Side-chain replacements in a minibinder against a Butyrivibrio cyclic nucleotide-binding protein

The chemical problem at this site is to cover nonpolar surface while satisfying the charged and hydrogen-bonding groups scattered through it. The target, a cyclic nucleotide-binding domain-containing protein from Butyrivibrio, presents this mixture across strands, helices and loops, and the binder has 87 residues in three helices with which to meet it.

Target sequence: MIMEVKAGSVILNEGEVNMDMYKIVRGSVELYTGYGTDKEAILGILSTGDFFGELGLLAQKPAIYTVIAYNDIVLLRIREDDIENYMKNNPRDAINIMKKMASSMYSLKYSMDMFVDDVVTGKAEVTKKNYQGYFSNQFAKYNVRGEPAGTKYDIKLK

Starting binder sequence: DEARVDELAHLARFYIRQFEAYEFGGEPTDRERELLDQADDAIERFKDAYEDGDLDAMEEAMDEIEEIHEEFKAARKAAREERRRRS

All structures here are computed, so every effect on binding is a prediction and not a measurement. Each candidate makes its replacements in the running best, which at first is the starting binder.

1. Q18M with Y50M is predicted to weaken binding. In the running best, binder Q18 in helix 1 lies against target A41 and I42 and hydrogen-bonds to the I42 backbone, while binder Y50 in helix 2 rests on target I155. The candidate cannot be placed reliably. Methionine cannot reproduce the glutamine's hydrogen bond, a plausible cost, but either replacement could be responsible.

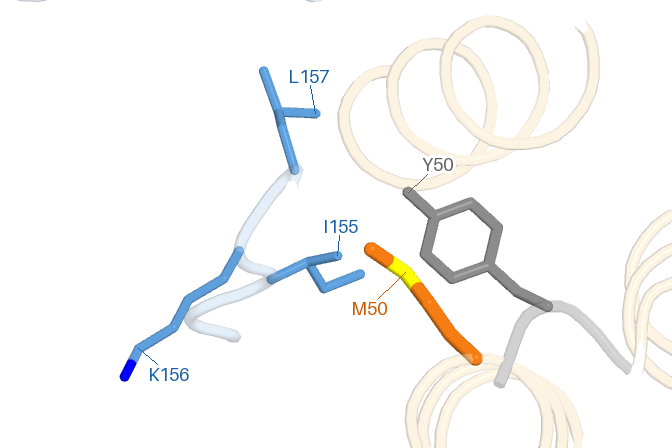
Binder Y50M beside target I155, K156 and L157, with the old side chain gray, the new one orange and target residues blue. These views use one predicted model apiece and draw its polar contacts as dashes; some don't hold up in repeat predictions, and the text doesn't count them.

2. R76W is predicted to destabilize the complex. Binder R76, in helix 3, forms a salt bridge with target E30 and leans on target Y70. The tryptophan variant has no dependable pose, but a bulky, mostly nonpolar ring is probably a poor partner for that carboxylate.

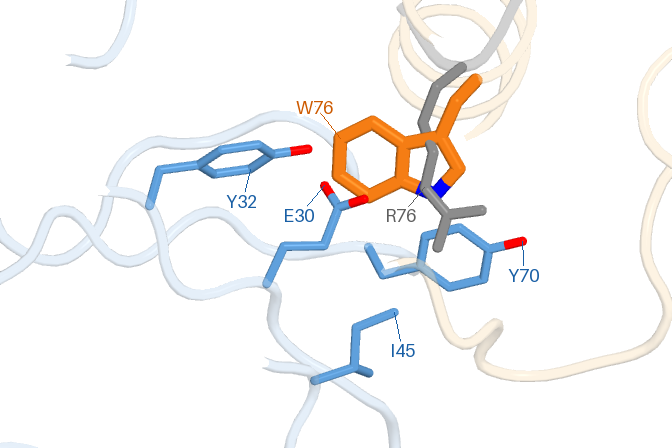
R76W, with the variant laid onto the earlier design's pose, near target E30, Y32, I45 and Y70.

3. F14I and F24V together leave predicted binding about the same. The binder shifts, and its position 14 trades target A41, Q132 and S136 for N130, G133 and Y134. At the end of helix 1, position 24 leaves target N143 and only grazes I45. The new contacts may offset the lost ones, and the starting binder remains the running best.

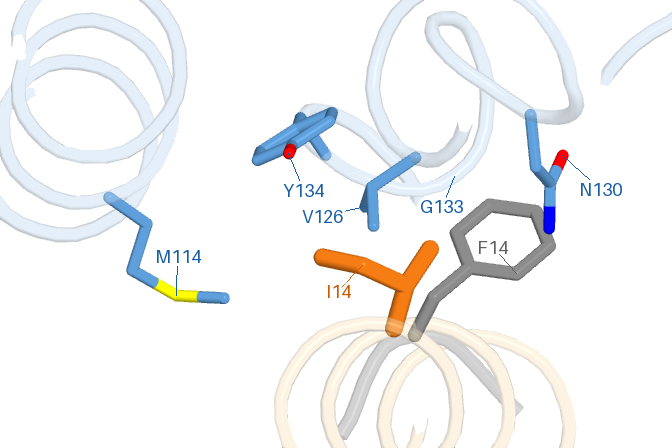
F14I, with the old binder laid onto the new pose, near target N130, G133 and Y134.

4. With D6A and F24Q, predicted binding is much stronger. Binder A6 in helix 1 keeps the aspartate's contact with target K123, while binder Q24 gives up target N143 and just brushes I45 and K141. Elsewhere, binder H10 gains target L157, binder A21 meets target I42, and binder D40 forms a salt bridge with target K152. The replaced side chains explain little themselves, so the benefit may come from better overall seating. Both are carried forward.

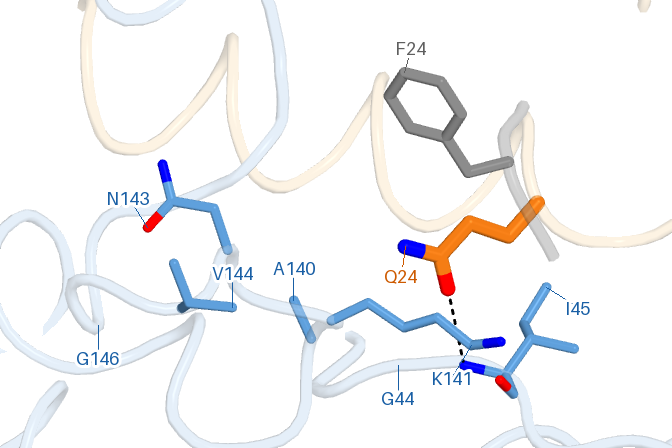
F24Q near target I45, K141 and N143.

5. The candidate carrying H10R and F14Q is expected to be a much weaker binder. In helix 1, H10 hydrogen-bonds to target D118 and Y134 and lies against Y134 and L157, while F14 touches target A41, K129, Q132 and S136. No trustworthy arrangement emerges after the replacements. Exchanging two neighboring rings for flexible polar chains probably removes a shaped packing surface.

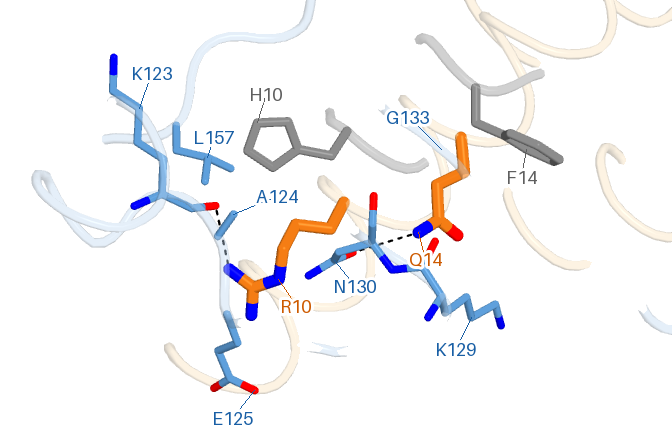
H10R and F14Q near target K123, K129, N130 and L157.

6. R80P is predicted to be very harmful. From helix 3, binder R80 makes a salt bridge to target E30, hydrogen bonds to target Y32 and Y35, and contacts with target G8 and I68. Proline reaches only target A7, and binder R84 and S87 also lose their hydrogen bonds to the target. New salt bridges, including binder K77 to target E40, do not compensate. Lacking a backbone NH, proline may also distort the helix.

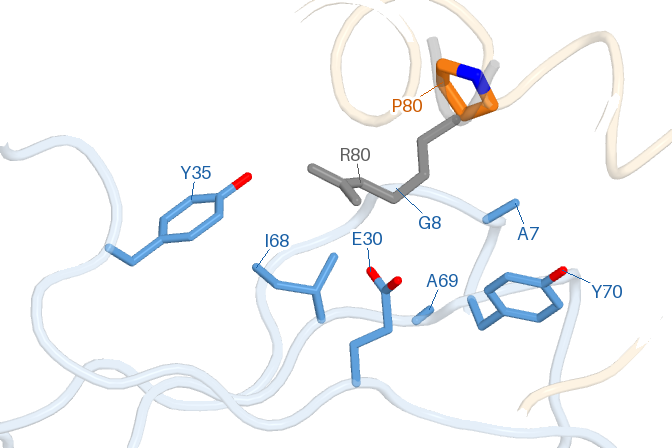
R80P near target A7, G8, E30, Y35 and I68.

7. A21I is predicted to stabilize the complex. Alanine at this helix 1 position reaches only target I42, whereas isoleucine spans I42, G44 and I45. The larger hydrocarbon probably fills space over this nonpolar strand. Binder Y22 also gains a hydrogen bond to target Y32, and binder G26 and E27 add contacts with target Y70. This becomes the running best.

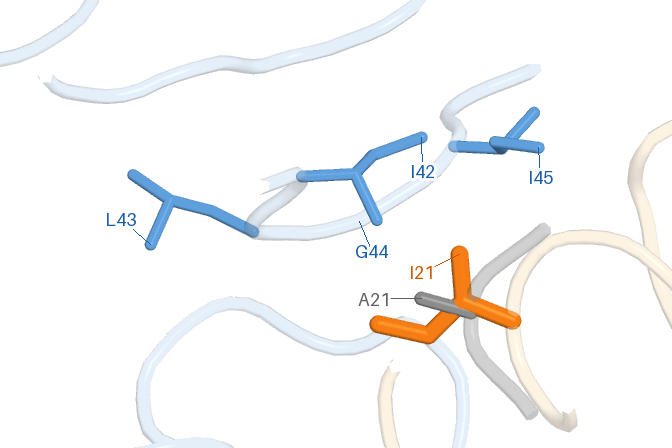
A21I beside target I42, L43, G44 and I45.

8. The pair E27M and R84A is predicted to be harmless, with no gain, and is not kept. Binder loop residue 27 hydrogen-bonds to target Y70 through its backbone, so methionine preserves that bond as well as the packing. In helix 3, alanine loses the arginine's hydrogen bonds to target S9 and the A7 backbone, which suggests that these are dispensable here.

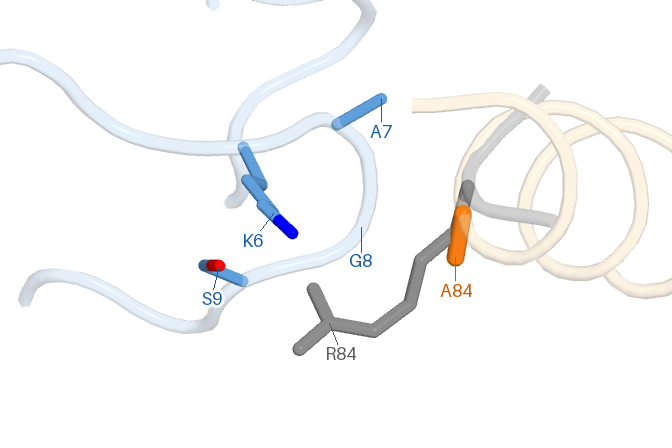
R84A near target K6, A7, G8 and S9.

9. G25L with R76H is expected to help. Binder G25 in the loop hardly reaches target I45, but leucine settles against target E30, I45 and Y70. Binder H76 swaps the salt bridge with target E30 for a hydrogen bond and packing, retaining a polar partnership that the larger tryptophan may not manage. Added nonpolar burial is a likely benefit, though neither replacement is tested alone. Both enter the running best.

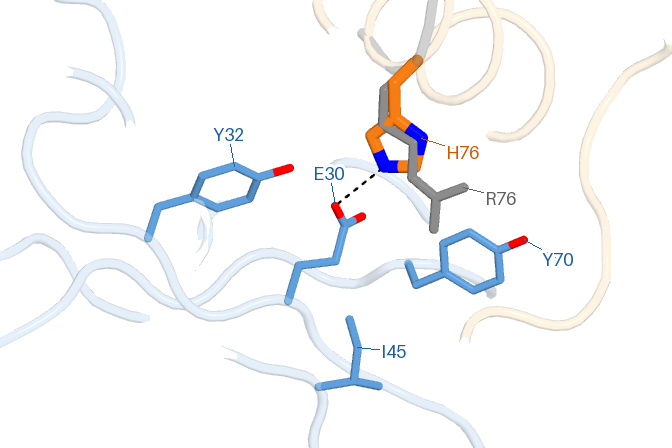
R76H near target E30, Y32, I45 and Y70.

10. Predicted binding is weaker with A6E and L25R. Binder E6 still touches target K123, and binder R25 keeps target I45 and Y70 but loses E30. A charged group may suit the leucine's partly nonpolar site poorly. The return of an acid to position 6 could also matter, although its contact is unchanged.

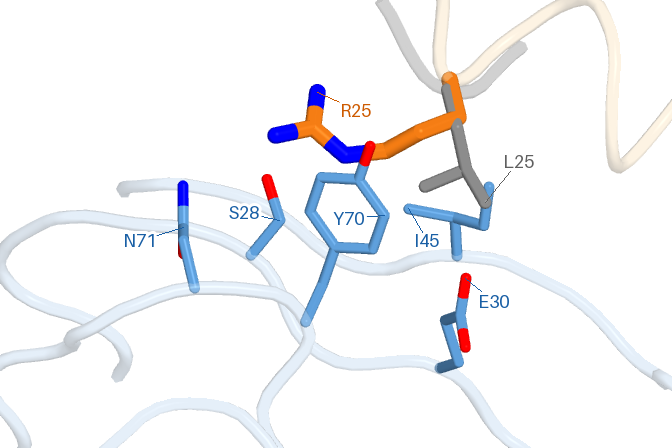
L25R near target E30, I45 and Y70.

11. Q18F and G26K are together expected to hurt. Binder F18 lies against target A41 and I42 but cannot hydrogen-bond to the I42 backbone. In the loop, binder K26 only skims target S28, S47 and Y70. As in candidate 1, losing the glutamine's bond is a reasonable explanation, again confounded by a second replacement.

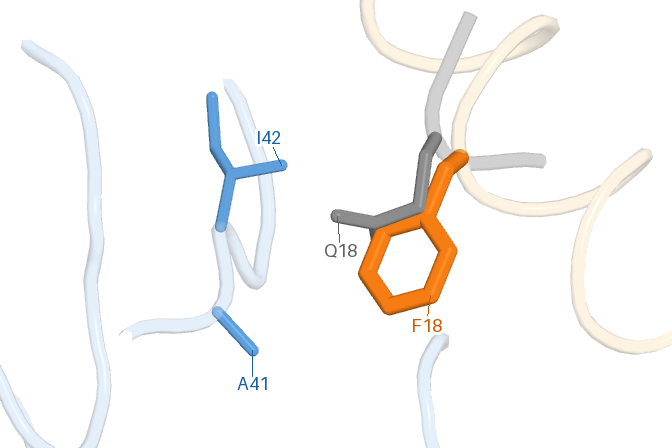
Q18F beside target A41 and I42.

12. I43M with E44K makes little difference to predicted binding. In helix 2, methionine touches target Y153 as isoleucine does, and lysine engages that ring more than glutamate does. Elsewhere, binder R13 gains contact with target I155 while binder I16 loses it. The exchanges seem to balance, and the running best stands.

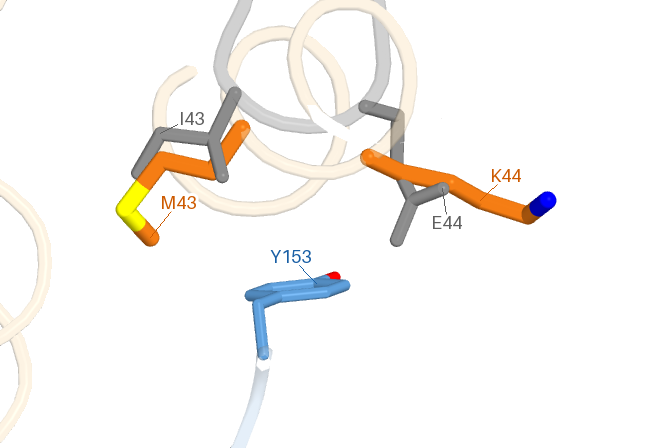
I43M and E44K beside target Y153.

13. F14R, on its own, is predicted to be harmful. The binder's phenyl ring rests on target A41 and Q132, whereas arginine meets G133. Binder H10 loses its hydrogen bonds to target D118 and Y134, which pair with binder R13 instead. Since the earlier isoleucine candidate holds level, nonpolar character may matter more at position 14 than aromaticity.

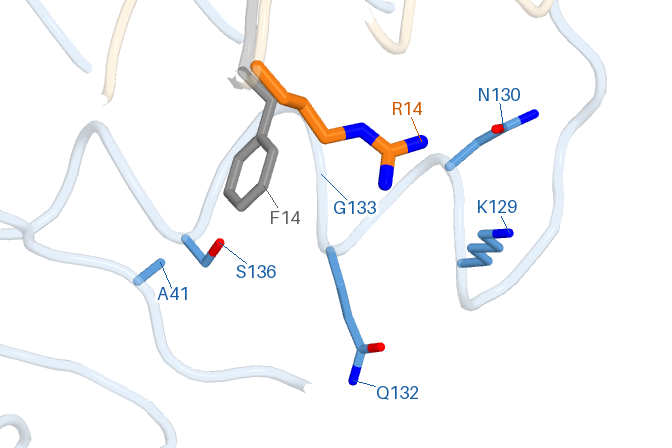
F14R near target A41, Q132, G133 and S136.

14. E7T with R83L is expected to give a weaker binder. Binder E7 in helix 1 is marginal to the interface, and threonine adds a hydrogen bond to the target E125 backbone. In helix 3, leucine loses the arginine's hydrogen bond to the target Y70 backbone and most of its contact with that residue. This loss probably outweighs the new bond.

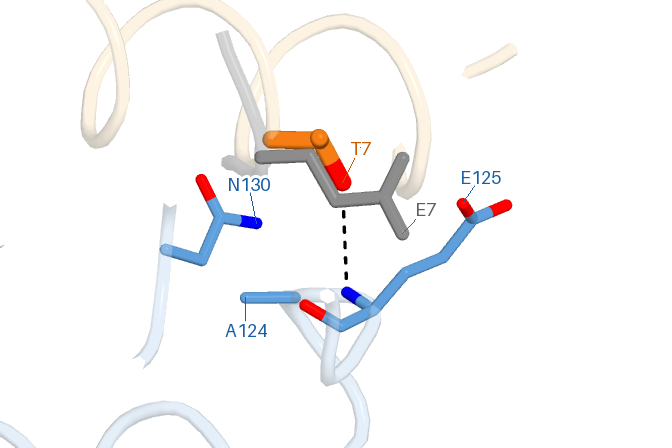
E7T near target A124, E125 and N130.

15. Y22H leaves predicted binding essentially unchanged and is not carried forward. Either ring at this helix 1 position lies against target I42, so the smaller one appears sufficient for that contact.

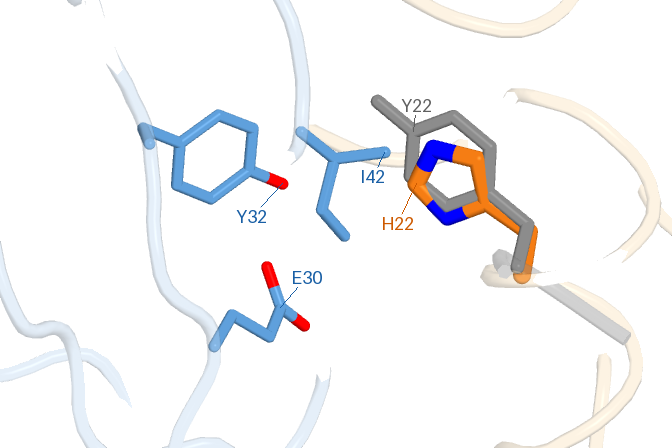
Y22H near target E30, Y32 and I42.

16. F14T and E20N are predicted to destabilize the complex. Binder position 14 loses target A41 and Q132, and position 20, also in helix 1, loses target T151 and a hydrogen bond to the K152 backbone. Neither new side chain finds a lasting partner, perhaps because both are too short.

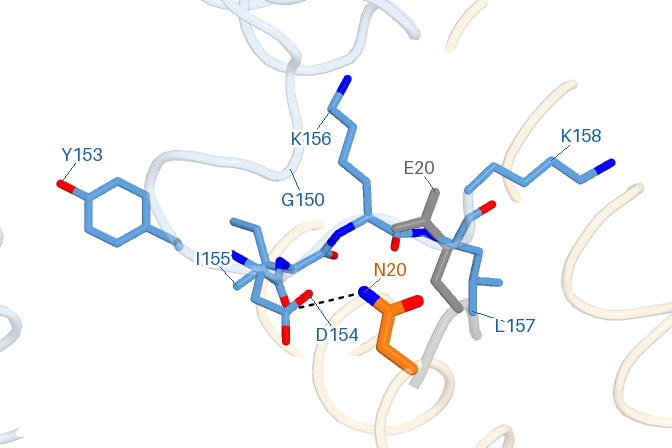
E20N near target G150, Y153, D154 and I155.

17. E7R is expected neither to help nor to hurt. Binder E7 only brushes target K123, E125 and N130, and arginine holds no consistent contact. The binder shifts, bringing its V5 onto target Y131 while its H10 leaves target L157. The charge at this peripheral position seems unimportant, and the running best is unchanged.

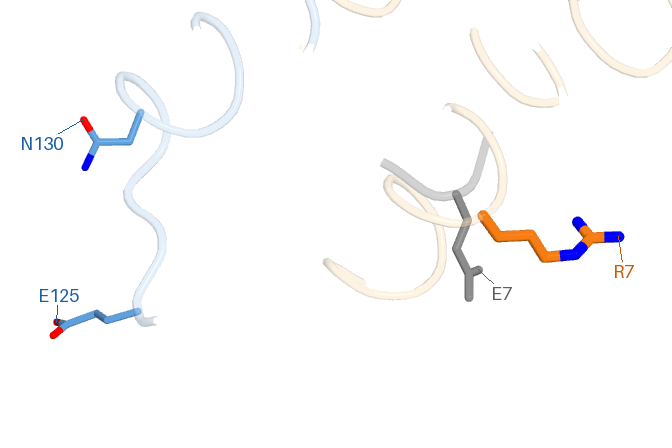
E7R near target E125 and N130.

18. With G26P, predicted binding is stronger. Binder G26 scarcely reaches target Y70, whereas the proline ring sits against it. Binder R13 gains a hydrogen bond to the target I155 backbone, though binder E20 loses its bond to target K152. Proline may both add nonpolar contact and stiffen the loop, which the flexible lysine tried here would not do. The replacement is kept.

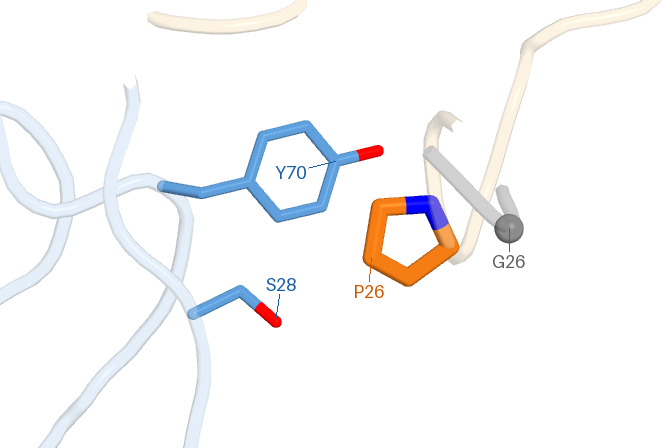
G26P near target S28 and Y70.

Candidate 18 is the best overall. It carries D6A, A21I, F24Q, G25L, G26P and R76H, and is expected to be a much stronger binder than the starting design.

Final binder sequence: DEARVAELAHLARFYIRQFEIYEQLPEPTDRERELLDQADDAIERFKDAYEDGDLDAMEEAMDEIEEIHEEFKAAHKAAREERRRRS

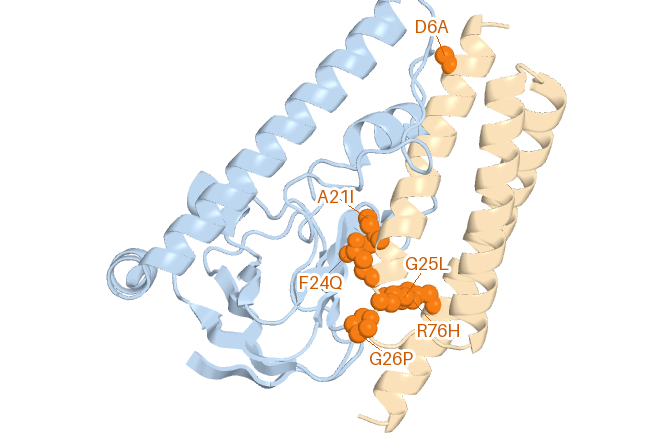
The whole final complex, with the target pale blue, the binder pale orange and side chains that differ from the start as orange spheres.

The predictions favor a binder that covers the target's I42 to I45 strand and nearby Y70 with nonpolar side chains: isoleucine at binder position 21, proline at 26 and, on evidence from paired replacements, leucine at 25. Along helix 1, they favor a sizable hydrophobic residue at 14. They also support histidine at 10 against target Y134 and L157, glutamine at 18 to bond with the target I42 backbone, and alanine at 6 together with glutamine at 24, though none of these is tested alone.

On helix 3, the predictions favor polar partners: arginine at 80 for target E30, Y32 and Y35, histidine or arginine at 76 for target E30, and probably arginine at 83 for the target Y70 backbone. Binder positions 7, 22, 27, 43, 44 and 84 appear more tolerant. The choices to avoid are proline at 80, tryptophan at 76 and arginine at 14, and, less certainly, other polar residues at 14, nonpolar residues at 18 and a charge at 25.